# Charge at the Edges, Grease in the Middle: An Antibody Fv on a KTSC Domain

The target was a KTSC domain-containing protein from Scalindua; the sequence shown may be one domain of it. The binder was an antibody Fv, a paired VH and VL. Every structure and every binding outcome described here was computed, and none was measured in a laboratory.

Target sequence: MKTCNITDFMGIITPWLSSDYLRRVYKDDKGHLLLEFRDGVKDVYQIEDCTDEQLKEVLVGFKEKGIQVEE

Starting binder, VH and VL: VH: QVQLVESGGGVVQPGRSLRLSCAASGFTDDRSHMHWVRQAPGKGLEWVAVISWSGRKKSYIESVKGRFTISRDNSKNTLYLQMNSLRVEDTAVYYCALQSFNRKYTLSNWGQGTLVTVSS VL: DVVMTQSPLSLAVTLGQPASISCRSTQSLLLFGLFNALNWFQQRPGQSPRRLIYKASNRDSGVPDRFSGSESGTDFTLKISRVEAEDVGLYYCMQSLQVPYTFGQGTKVEIK

Here is the predicted structure of the unmutated complex.
Amino acid sequence: MKTCNITDFMGIITPWLSSDYLRRVYKDDKGHLLLEFRDGVKDVYQIEDCTDEQLKEVLVGFKEKGIQVEE
Amino acid sequence: QVQLVESGGGVVQPGRSLRLSCAASGFTDDRSHMHWVRQAPGKGLEWVAVISWSGRKKSYIESVKGRFTISRDNSKNTLYLQMNSLRVEDTAVYYCALQSFNRKYTLSNWGQGTLVTVSS
Amino acid sequence: DVVMTQSPLSLAVTLGQPASISCRSTQSLLLFGLFNALNWFQQRPGQSPRRLIYKASNRDSGVPDRFSGSESGTDFTLKISRVEAEDVGLYYCMQSLQVPYTFGQGTKVEIK
């Protein structure tokens, strides 16, 4: 699991921000953000400086990229 | 202070291979994605490839897929670009560049570059 | 791929006068509603690129405050308020919204 601010999170995910790499994105019961890749690998993040509204916008952003989003 | 030093450039014939290295030092964070960016003589910048900090995820521009392989050895803090089946259009200065958690987004630090010339 | 178009491609400026470089994207660079994923780089003659601006308007550490970045929709601008001799070189915008990351064609800044 990786704890990071929003800038660090964006810095990590942009190269992989595509349905070619990501199968789905979801939150666990502890509020962690999980990125599931098409090869079955999961990356887990805790974004420490993100408001609830910013997180909603991030999830919308994944959807707009054609990536499946679940809760 | 972060330092990036590329090496391994040279003159080769089309169809041959080269391996570039980028030695990295002075990191204050342990985790960084690394990129290759190239610049043909008298031309603009072209992004080539990225590798994740763990080395498990990689992405390339379409024109080099299947020919170039990005890799890294974190025990040596070294990034590599294996370039196979080289073409004249691969002629460029190749830069490595850093994307780290603590350096405010992407391509924050660049090496000096290494020249690759592909000619008959 | 996202296409970045710079204008002008060449700019001759009197020392001490302002300079302005435009960069246009074929699509929104707004990343998840948070910020525009647009960066500016300077390449002095014979040197490697140096990042000046990230997230469209944030100056990197050590970059003089005569450099500023601004945005309007898909149009981005780099301004140099008073050009100095050391500002000669090539300037590139780059989108980092998605791979492949793409640069504008570059703008050559000269002193006339």

Residues are numbered sequentially along each chain, not by an antibody scheme.

## The site

The target offered a largely greasy surface with charges around it. A helical stretch supplied Ile6, Thr7, Asp8, Met10, Gly11, Ile12 and Thr14, and ran into a loop holding Pro15, Trp16 and Leu17. A second helix contributed Val58, Gly61, Phe62 and Lys65. Strands and loops added Lys2, Tyr21, Phe37, Asp39 and Asp43.

In the starting model, VH lay over the Pro15-Trp16 loop and the strands, while its CDR-H3 reached Asp8, Met10 and Gly11. VL placed a hydrophobic CDR-L1 against Met10 and the second helix. VH Arg31 sat close to target Lys2, a pairing of like charges.

## VH Lys57 to Arg

Binding of the target after VH Lys57 to Arg was predicted to improve, and the variant became the baseline. Lys57, in CDR-H2, had lain against target Trp16 and Phe37. Arg57 kept both, added Tyr21 and formed a salt bridge with Asp39. The new ion pair probably helped, since arginine's positive charge suits an acidic neighbor. VH Val50 lost its contact with Pro15.

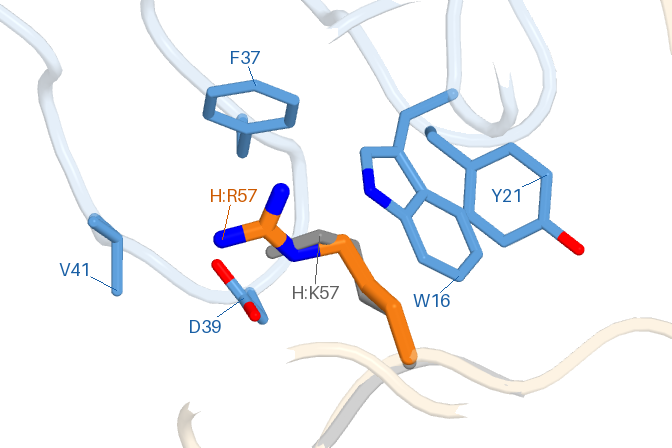
VH Lys57 to Arg, with the old side chain in gray, the new one in orange and target residues Trp16, Tyr21, Phe37 and Asp39 in blue; the old binder is laid onto the new pose. Throughout, dashed lines are the polar contacts of just the one model drawn; the text goes by what most predictions agree on, which may be fewer bonds.

## VH His33 to Ile

The VH His33 to Ile variant was predicted to associate with the target more readily than the baseline, and replaced it. In CDR-H1, the His33 side chain had hydrogen-bonded to the backbone of target Ile12 and to Trp16. Ile33 gave up those bonds and rested on Ile12 and Pro15. A plausible reason is that a greasy side chain suited these nonpolar neighbors better. Nearby, VH Val50 regained Pro15, and the backbone of VH Tyr105 gained a hydrogen bond to Asp8.

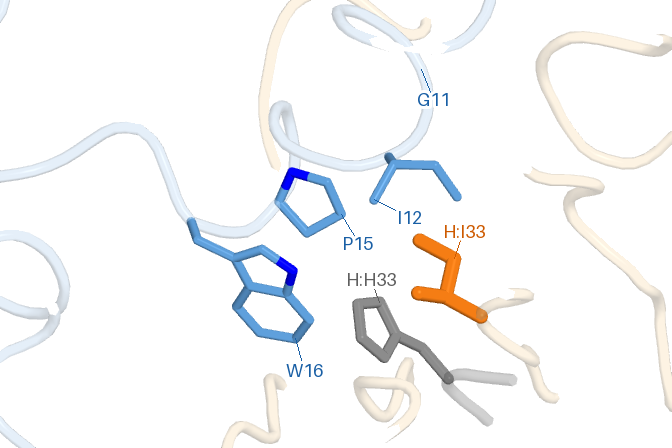
Close-up of VH His33 to Ile beside target residues Gly11, Ile12, Pro15 and Trp16.

## VL Ala37 to Leu

The interaction between the target and the VL Ala37 to Leu variant was predicted to suffer, so the baseline stood. Ala37, in CDR-L1, had made no steady contact with the target, and Leu37 managed only a slight touch on Thr14. Elsewhere, VH Ile33 lost Pro15 and the VH Tyr105 backbone lost its bond to Asp8, although VL Tyr101 gained a hydrogen bond to Thr14. The extra bulk may have cost more in these shifts than it earned.

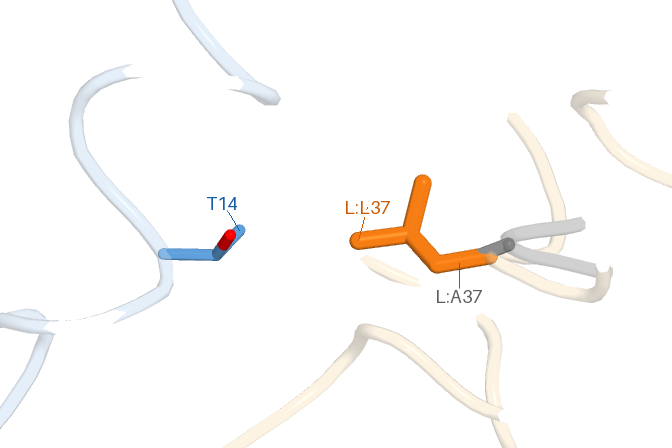
Close-up of VL Ala37 to Leu, with target residue Thr14 drawn.

## VH Arg57 to Pro

For the VH Arg57 to Pro variant, binding was expected to be far weaker than the baseline's, and Arg57 was kept. Pro57 still met target Trp16 and Phe37, but contact with Tyr21 and the salt bridge to Asp39 were gone. Proline carries no charge, so the lost ion pair likely contributed. New contacts from VH Trp53 to Asp43 and VL Phe35 to Thr7 did not make up the predicted loss.

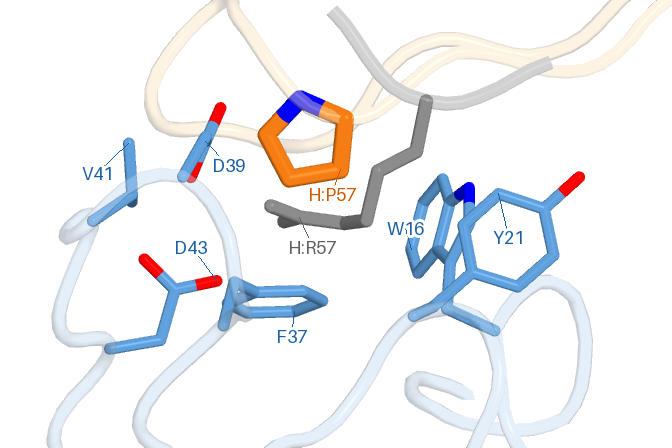
Close-up of VH Arg57 to Pro among target residues Trp16, Tyr21, Phe37, Asp39, Val41 and Asp43.

## VL Tyr101 to Asp

A change was made to the binder at VL Tyr101, to Asp, and the predicted outcome for binding was a steep decline. The swap was not carried forward. Tyr101, in CDR-L3, had lain against target Thr14; Asp101 made no steady contact at all. VH Tyr105 also lost Thr7 and its backbone bond to Asp8. The small, charged replacement presumably could not fill the space left by the aromatic ring.

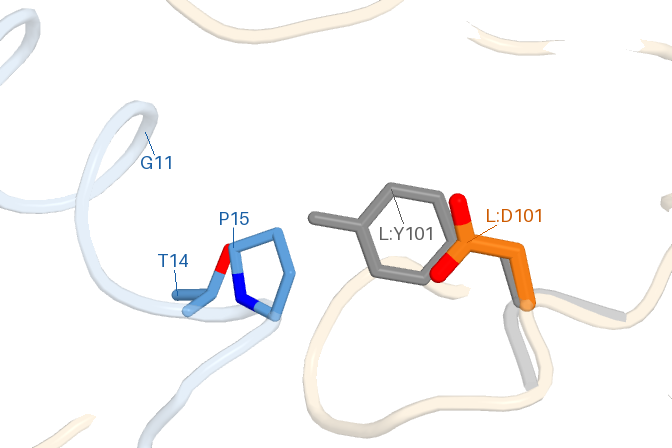
Close-up of VL Tyr101 to Asp near target residues Gly11, Thr14 and Pro15.

## VH Ser100 to Met

Binding after VH Ser100 to Met was predicted to remain comparable, and the baseline was retained. Ser100, in CDR-H3, had only grazed target Asp8 and Ile12. Met100 made no steady contact. With so little at stake in the original contact, the flat result seems reasonable.

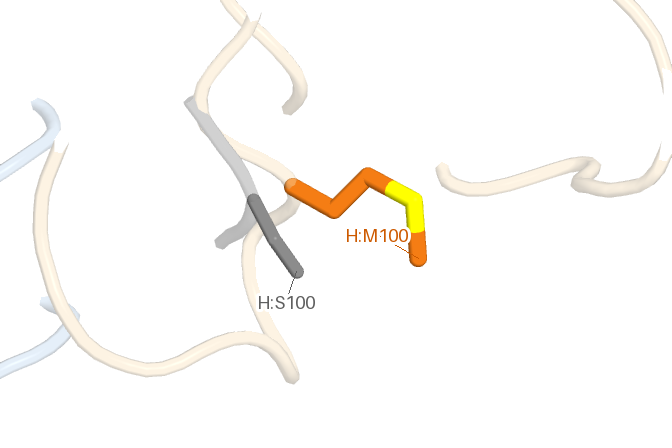
Close-up of VH Ser100 to Met, where no target residue lies close enough to be drawn.

## VH Asn102 to Lys

The VH Asn102 to Lys variant was predicted to associate about as readily as the baseline, which stayed in place. Asn102 had made marginal contact with target Thr3 and Asp8, and Lys102 made none that lasted. The nearby VH Lys104 backbone also lost its hydrogen bond to Asp8. Adding a positive charge near an acidic residue was evidently not enough here, as no salt bridge formed.

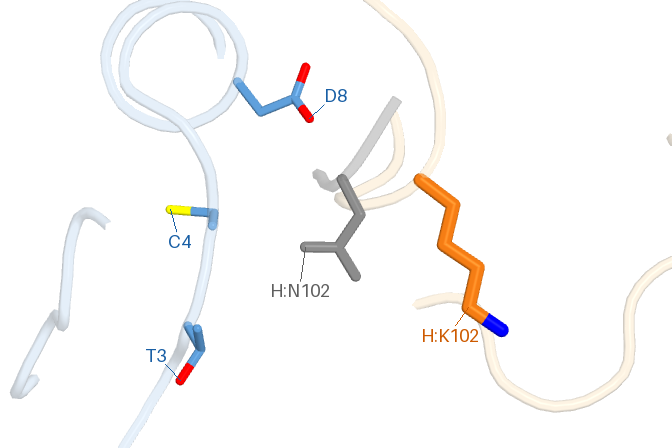
Close-up of VH Asn102 to Lys with target residues Thr3, Cys4 and Asp8.

## VL Val99 to Ile

The interaction between the target and the VL Val99 to Ile variant was predicted to be essentially unaffected, and Val99 remained. Both side chains, in CDR-L3, rested on target Pro15. They are similar in size and equally nonpolar, which probably explains the even result.

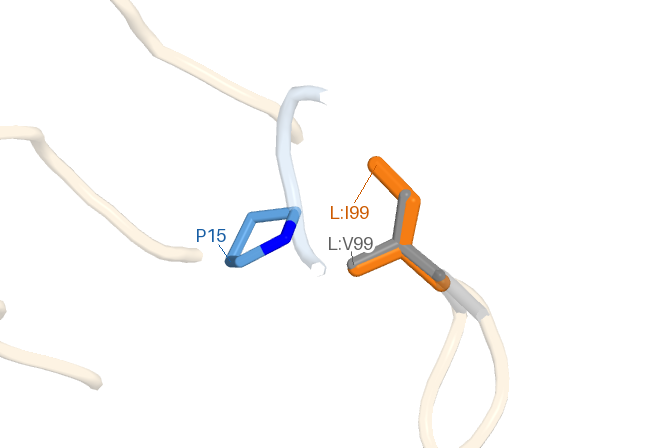
Close-up of VL Val99 to Ile against target residue Pro15.

## VL Leu31 to Tyr

For the VL Leu31 to Tyr variant, binding was expected to be weaker than the baseline's, so Leu31 was kept. Leu31, in CDR-L1, had lain on target Met10. Tyr31 held that contact, reached Thr14 and Leu17, and hydrogen-bonded to Thr14 and to the backbone of Met10. The contacts do not explain the decline: by their account, the variant had gained.

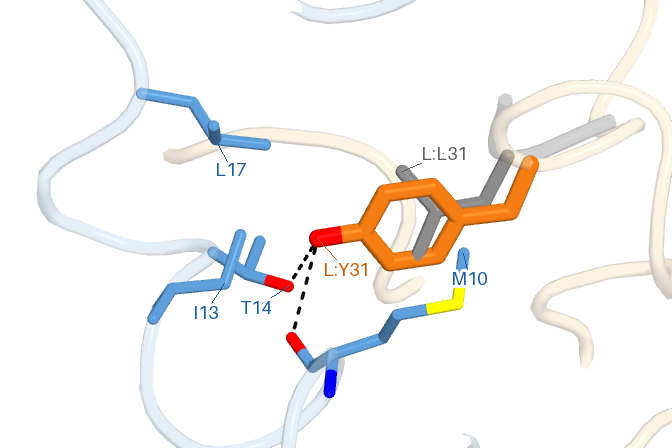
Close-up of VL Leu31 to Tyr with target residues Met10, Ile13, Thr14 and Leu17.

## VL Phe32 to Asp

A change was made to the binder at VL Phe32, to Asp, and the predicted outcome for binding was a large decline. The baseline was unchanged. Phe32, in CDR-L1, had spanned target Met10, Leu17, Val58, Gly61, Phe62 and Lys65. Asp32 kept Met10 and Val58 and formed a salt bridge with Lys65, but lost the rest. One ion pair probably could not repay the burial of a charged side chain in a greasy pocket.

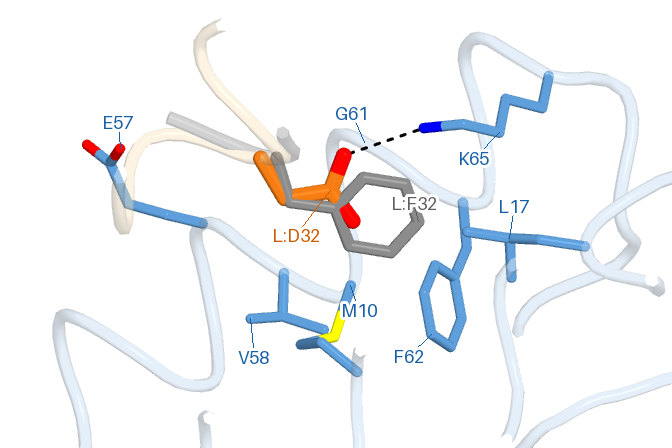
Close-up of VL Phe32 to Asp among target residues Met10, Leu17, Glu57, Val58, Gly61, Phe62 and Lys65.

## VL Val99 to Tyr

Binding after VL Val99 to Tyr was predicted to deteriorate badly, and Val99 stayed. Tyr99 kept target Pro15 and added Trp16. Meanwhile, VH Ile33 lost both Ile12 and Pro15, and VH Val50 lost Pro15. Since isoleucine had been tolerated here, the much larger tyrosine may simply have been too big, displacing its neighbors.

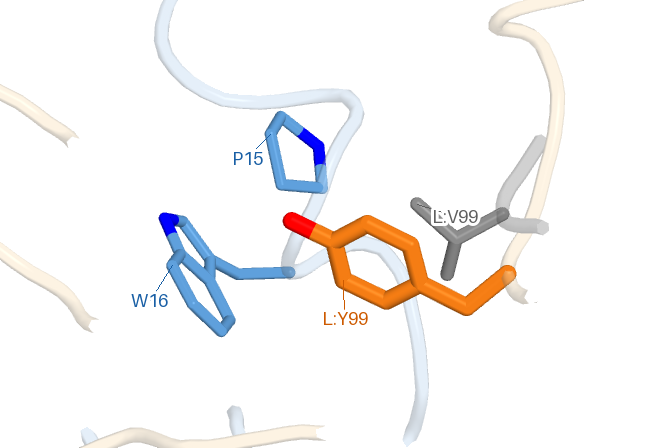
Close-up of VL Val99 to Tyr with target residues Pro15 and Trp16.

## VL Leu34 to Lys

The VL Leu34 to Lys variant was predicted to associate far less readily than the baseline, and was set aside. Leu34, in CDR-L1, had touched target Ile6, Met10 and Gln54. Lys34 abandoned all three for a salt bridge with Glu57. VH Phe101 also lost Lys2 and Cys4, while VH Arg57 gained a salt bridge with Asp43. The loss of nonpolar contact likely outweighed the new charge pairing.

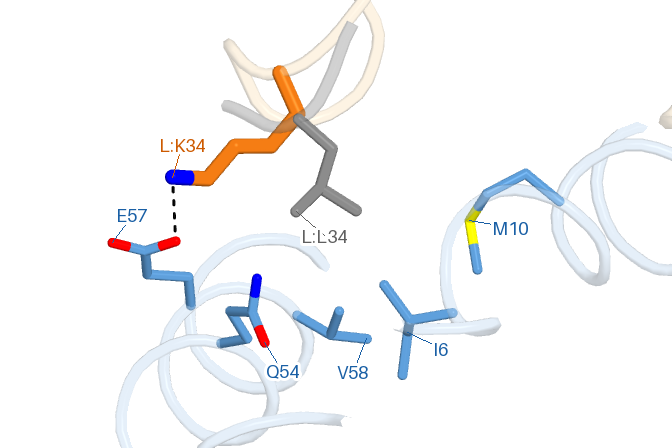
Close-up of VL Leu34 to Lys with target residues Ile6, Met10, Gln54, Glu57 and Val58.

## VL Phe32 to Ser

The interaction between the target and the VL Phe32 to Ser variant was predicted to suffer, though the drop was not classed as large, as it had been for Asp32. The baseline kept Phe32. Ser32 made only faint contact with target Met10, Glu57, Val58, Gly61 and Phe62. A small polar side chain probably left much of the aromatic ring's space unfilled.

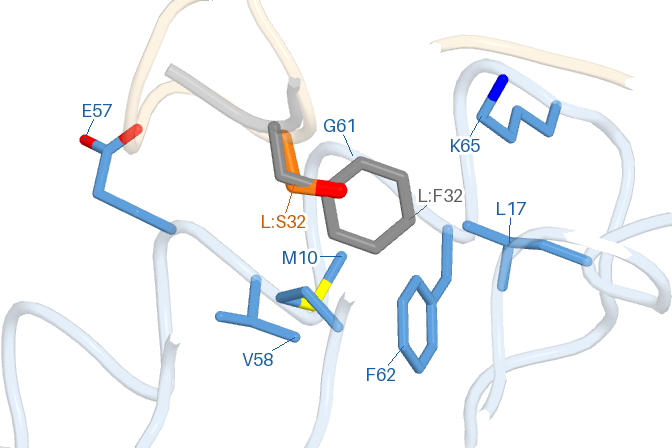
Close-up of VL Phe32 to Ser among target residues Met10, Leu17, Glu57, Val58, Gly61, Phe62 and Lys65.

## VH Lys104 to Ser

For the VH Lys104 to Ser variant, binding was expected to be on par with the baseline's, and Lys104 was retained. In CDR-H3, the backbone of Lys104 had hydrogen-bonded to target Asp8; Ser104 only brushed that residue. The contact came from the backbone, so the lysine side chain itself may have mattered little.

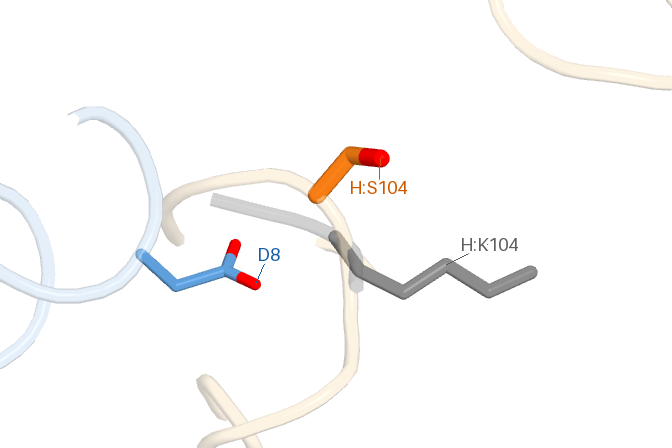
Close-up of VH Lys104 to Ser beside target residue Asp8.

## VH Gln99 to Ser

A change was made to the binder at VH Gln99, to Ser, and the predicted outcome for binding was an improvement. Ser99 entered the baseline. Gln99, in CDR-H3, had lain against target Gly11, whereas Ser99 touched Gly11 and Ile12 only lightly. The gains lay elsewhere: VH Asp29 formed a salt bridge with Lys2, VH Arg31 formed one with Asp43, and VH Phe101 met Asp8. The shorter side chain may have let the loops settle closer to these partners.

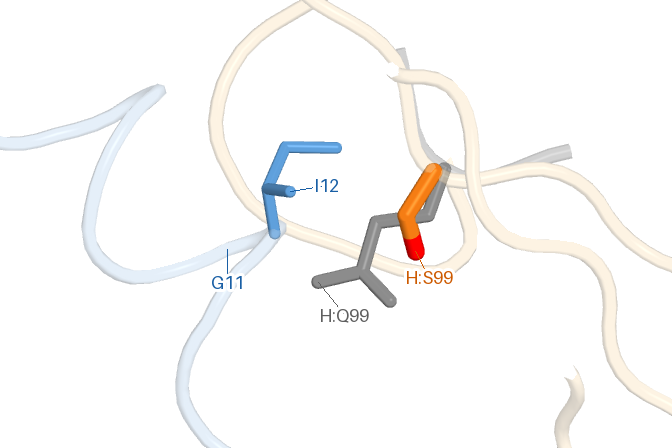
Close-up of VH Gln99 to Ser with target residues Gly11 and Ile12.

## VL Leu34 to Phe

Binding after VL Leu34 to Phe was predicted to remain comparable, so Leu34 stayed. Leu34 now rested on target Ile6 alone; Phe34 kept it and added Cys50, Gln54 and Val58. Both side chains are nonpolar, which fits the tolerance, but the contacts do not show why the wider reach brought no predicted gain.

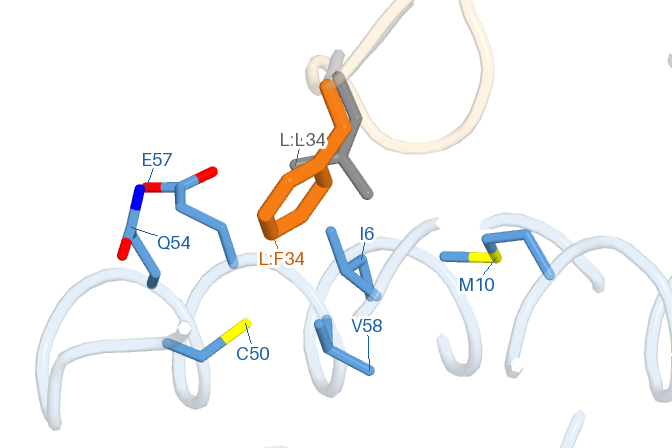
Close-up of VL Leu34 to Phe among target residues Ile6, Met10, Cys50, Gln54, Glu57 and Val58.

## VH Ile33 to Phe

The VH Ile33 to Phe variant was predicted to associate far less readily than the baseline, which kept Ile33. Phe33 held target Ile12 and gained Ile13 and Trp16, but lost Pro15. Around it, the salt bridges from VH Asp29 to Lys2 and VH Arg57 to Asp39 disappeared. The ring was probably too bulky for this position, at the expense of its charged neighbors.

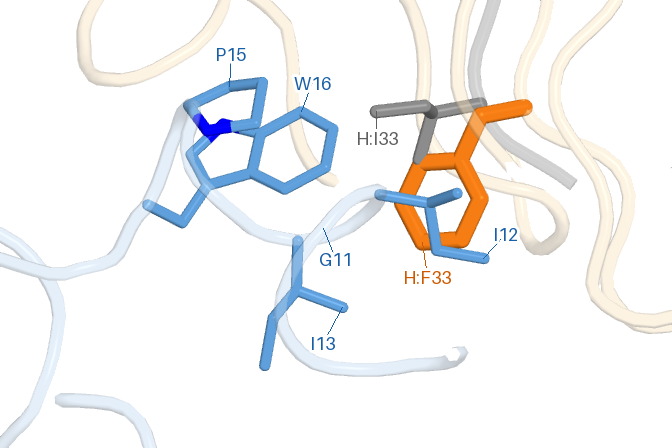
Close-up of VH Ile33 to Phe with target residues Gly11, Ile12, Ile13, Pro15 and Trp16.

## VH Tyr105 to Phe

The interaction between the target and the VH Tyr105 to Phe variant was predicted to be essentially unaffected, and Tyr105 was kept. Tyr105, in CDR-H3, had covered target Thr7, Met10 and Gly11. Phe105 lost only Thr7. The two differ by a hydroxyl group, which therefore seems to have counted for little.

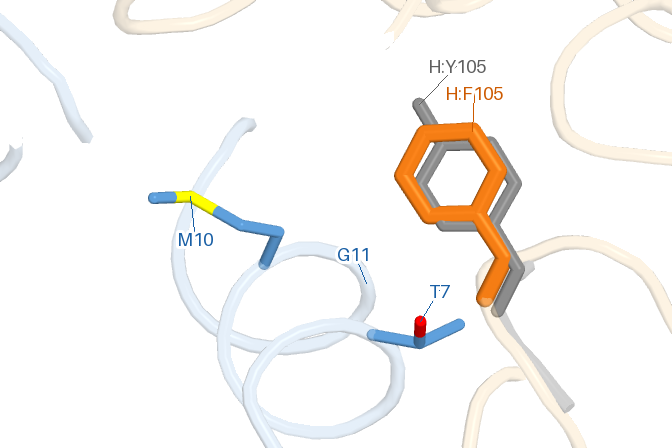
Close-up of VH Tyr105 to Phe with target residues Thr7, Met10 and Gly11.

## The final design

The overall best was the variant carrying VH Lys57 to Arg, His33 to Ile and Gln99 to Ser, with VL unchanged. Its binding was predicted to be far stronger than the starting design's.

Final binder, VH and VL: VH: QVQLVESGGGVVQPGRSLRLSCAASGFTDDRSIMHWVRQAPGKGLEWVAVISWSGRRKSYIESVKGRFTISRDNSKNTLYLQMNSLRVEDTAVYYCALSSFNRKYTLSNWGQGTLVTVSS VL: DVVMTQSPLSLAVTLGQPASISCRSTQSLLLFGLFNALNWFQQRPGQSPRRLIYKASNRDSGVPDRFSGSESGTDFTLKISRVEAEDVGLYYCMQSLQVPYTFGQGTKVEIK

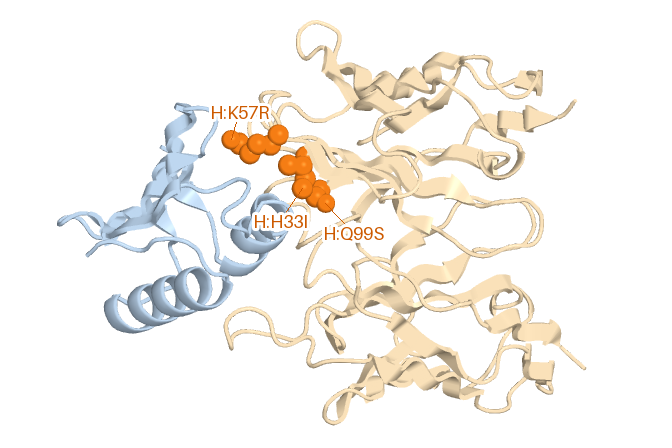
The whole final complex, with the target in pale blue, the binder in pale orange and the side chains that differ from the start as orange spheres.

## What this target wants from a binder

The predictions favored a nonpolar core framed by matched charges. On VH, position 57 called for a positive side chain: arginine, facing target Asp39, was preferred to lysine, and proline fared far worse. Position 33 wanted a compact greasy residue over Ile12 and Pro15; isoleucine surpassed histidine, while phenylalanine was strongly disfavored.

On VL, position 32 needed a large aromatic side chain between Met10 and the second helix. Serine weakened predicted binding and aspartate did so severely, even with a salt bridge to Lys65. Position 34 accepted leucine or phenylalanine but not lysine. Position 99 accepted valine or isoleucine on Pro15 but not tyrosine. Position 101 favored tyrosine beside Thr14 over aspartate, and position 31 favored leucine over tyrosine, for reasons the contacts leave open.

CDR-H3 was more forgiving. The tested swaps at VH 100, 102, 104 and 105 changed little, and serine at 99 was preferred to glutamine, perhaps because it let salt bridges form nearby.

The predictions advise against placing charge in the greasy center, even where it finds an opposite partner, and against adding bulk where the fit is already close, as at VH 33, VL 37 and VL 99. They also caution against counting contacts: VL Tyr31 gained several and was still predicted to bind less well.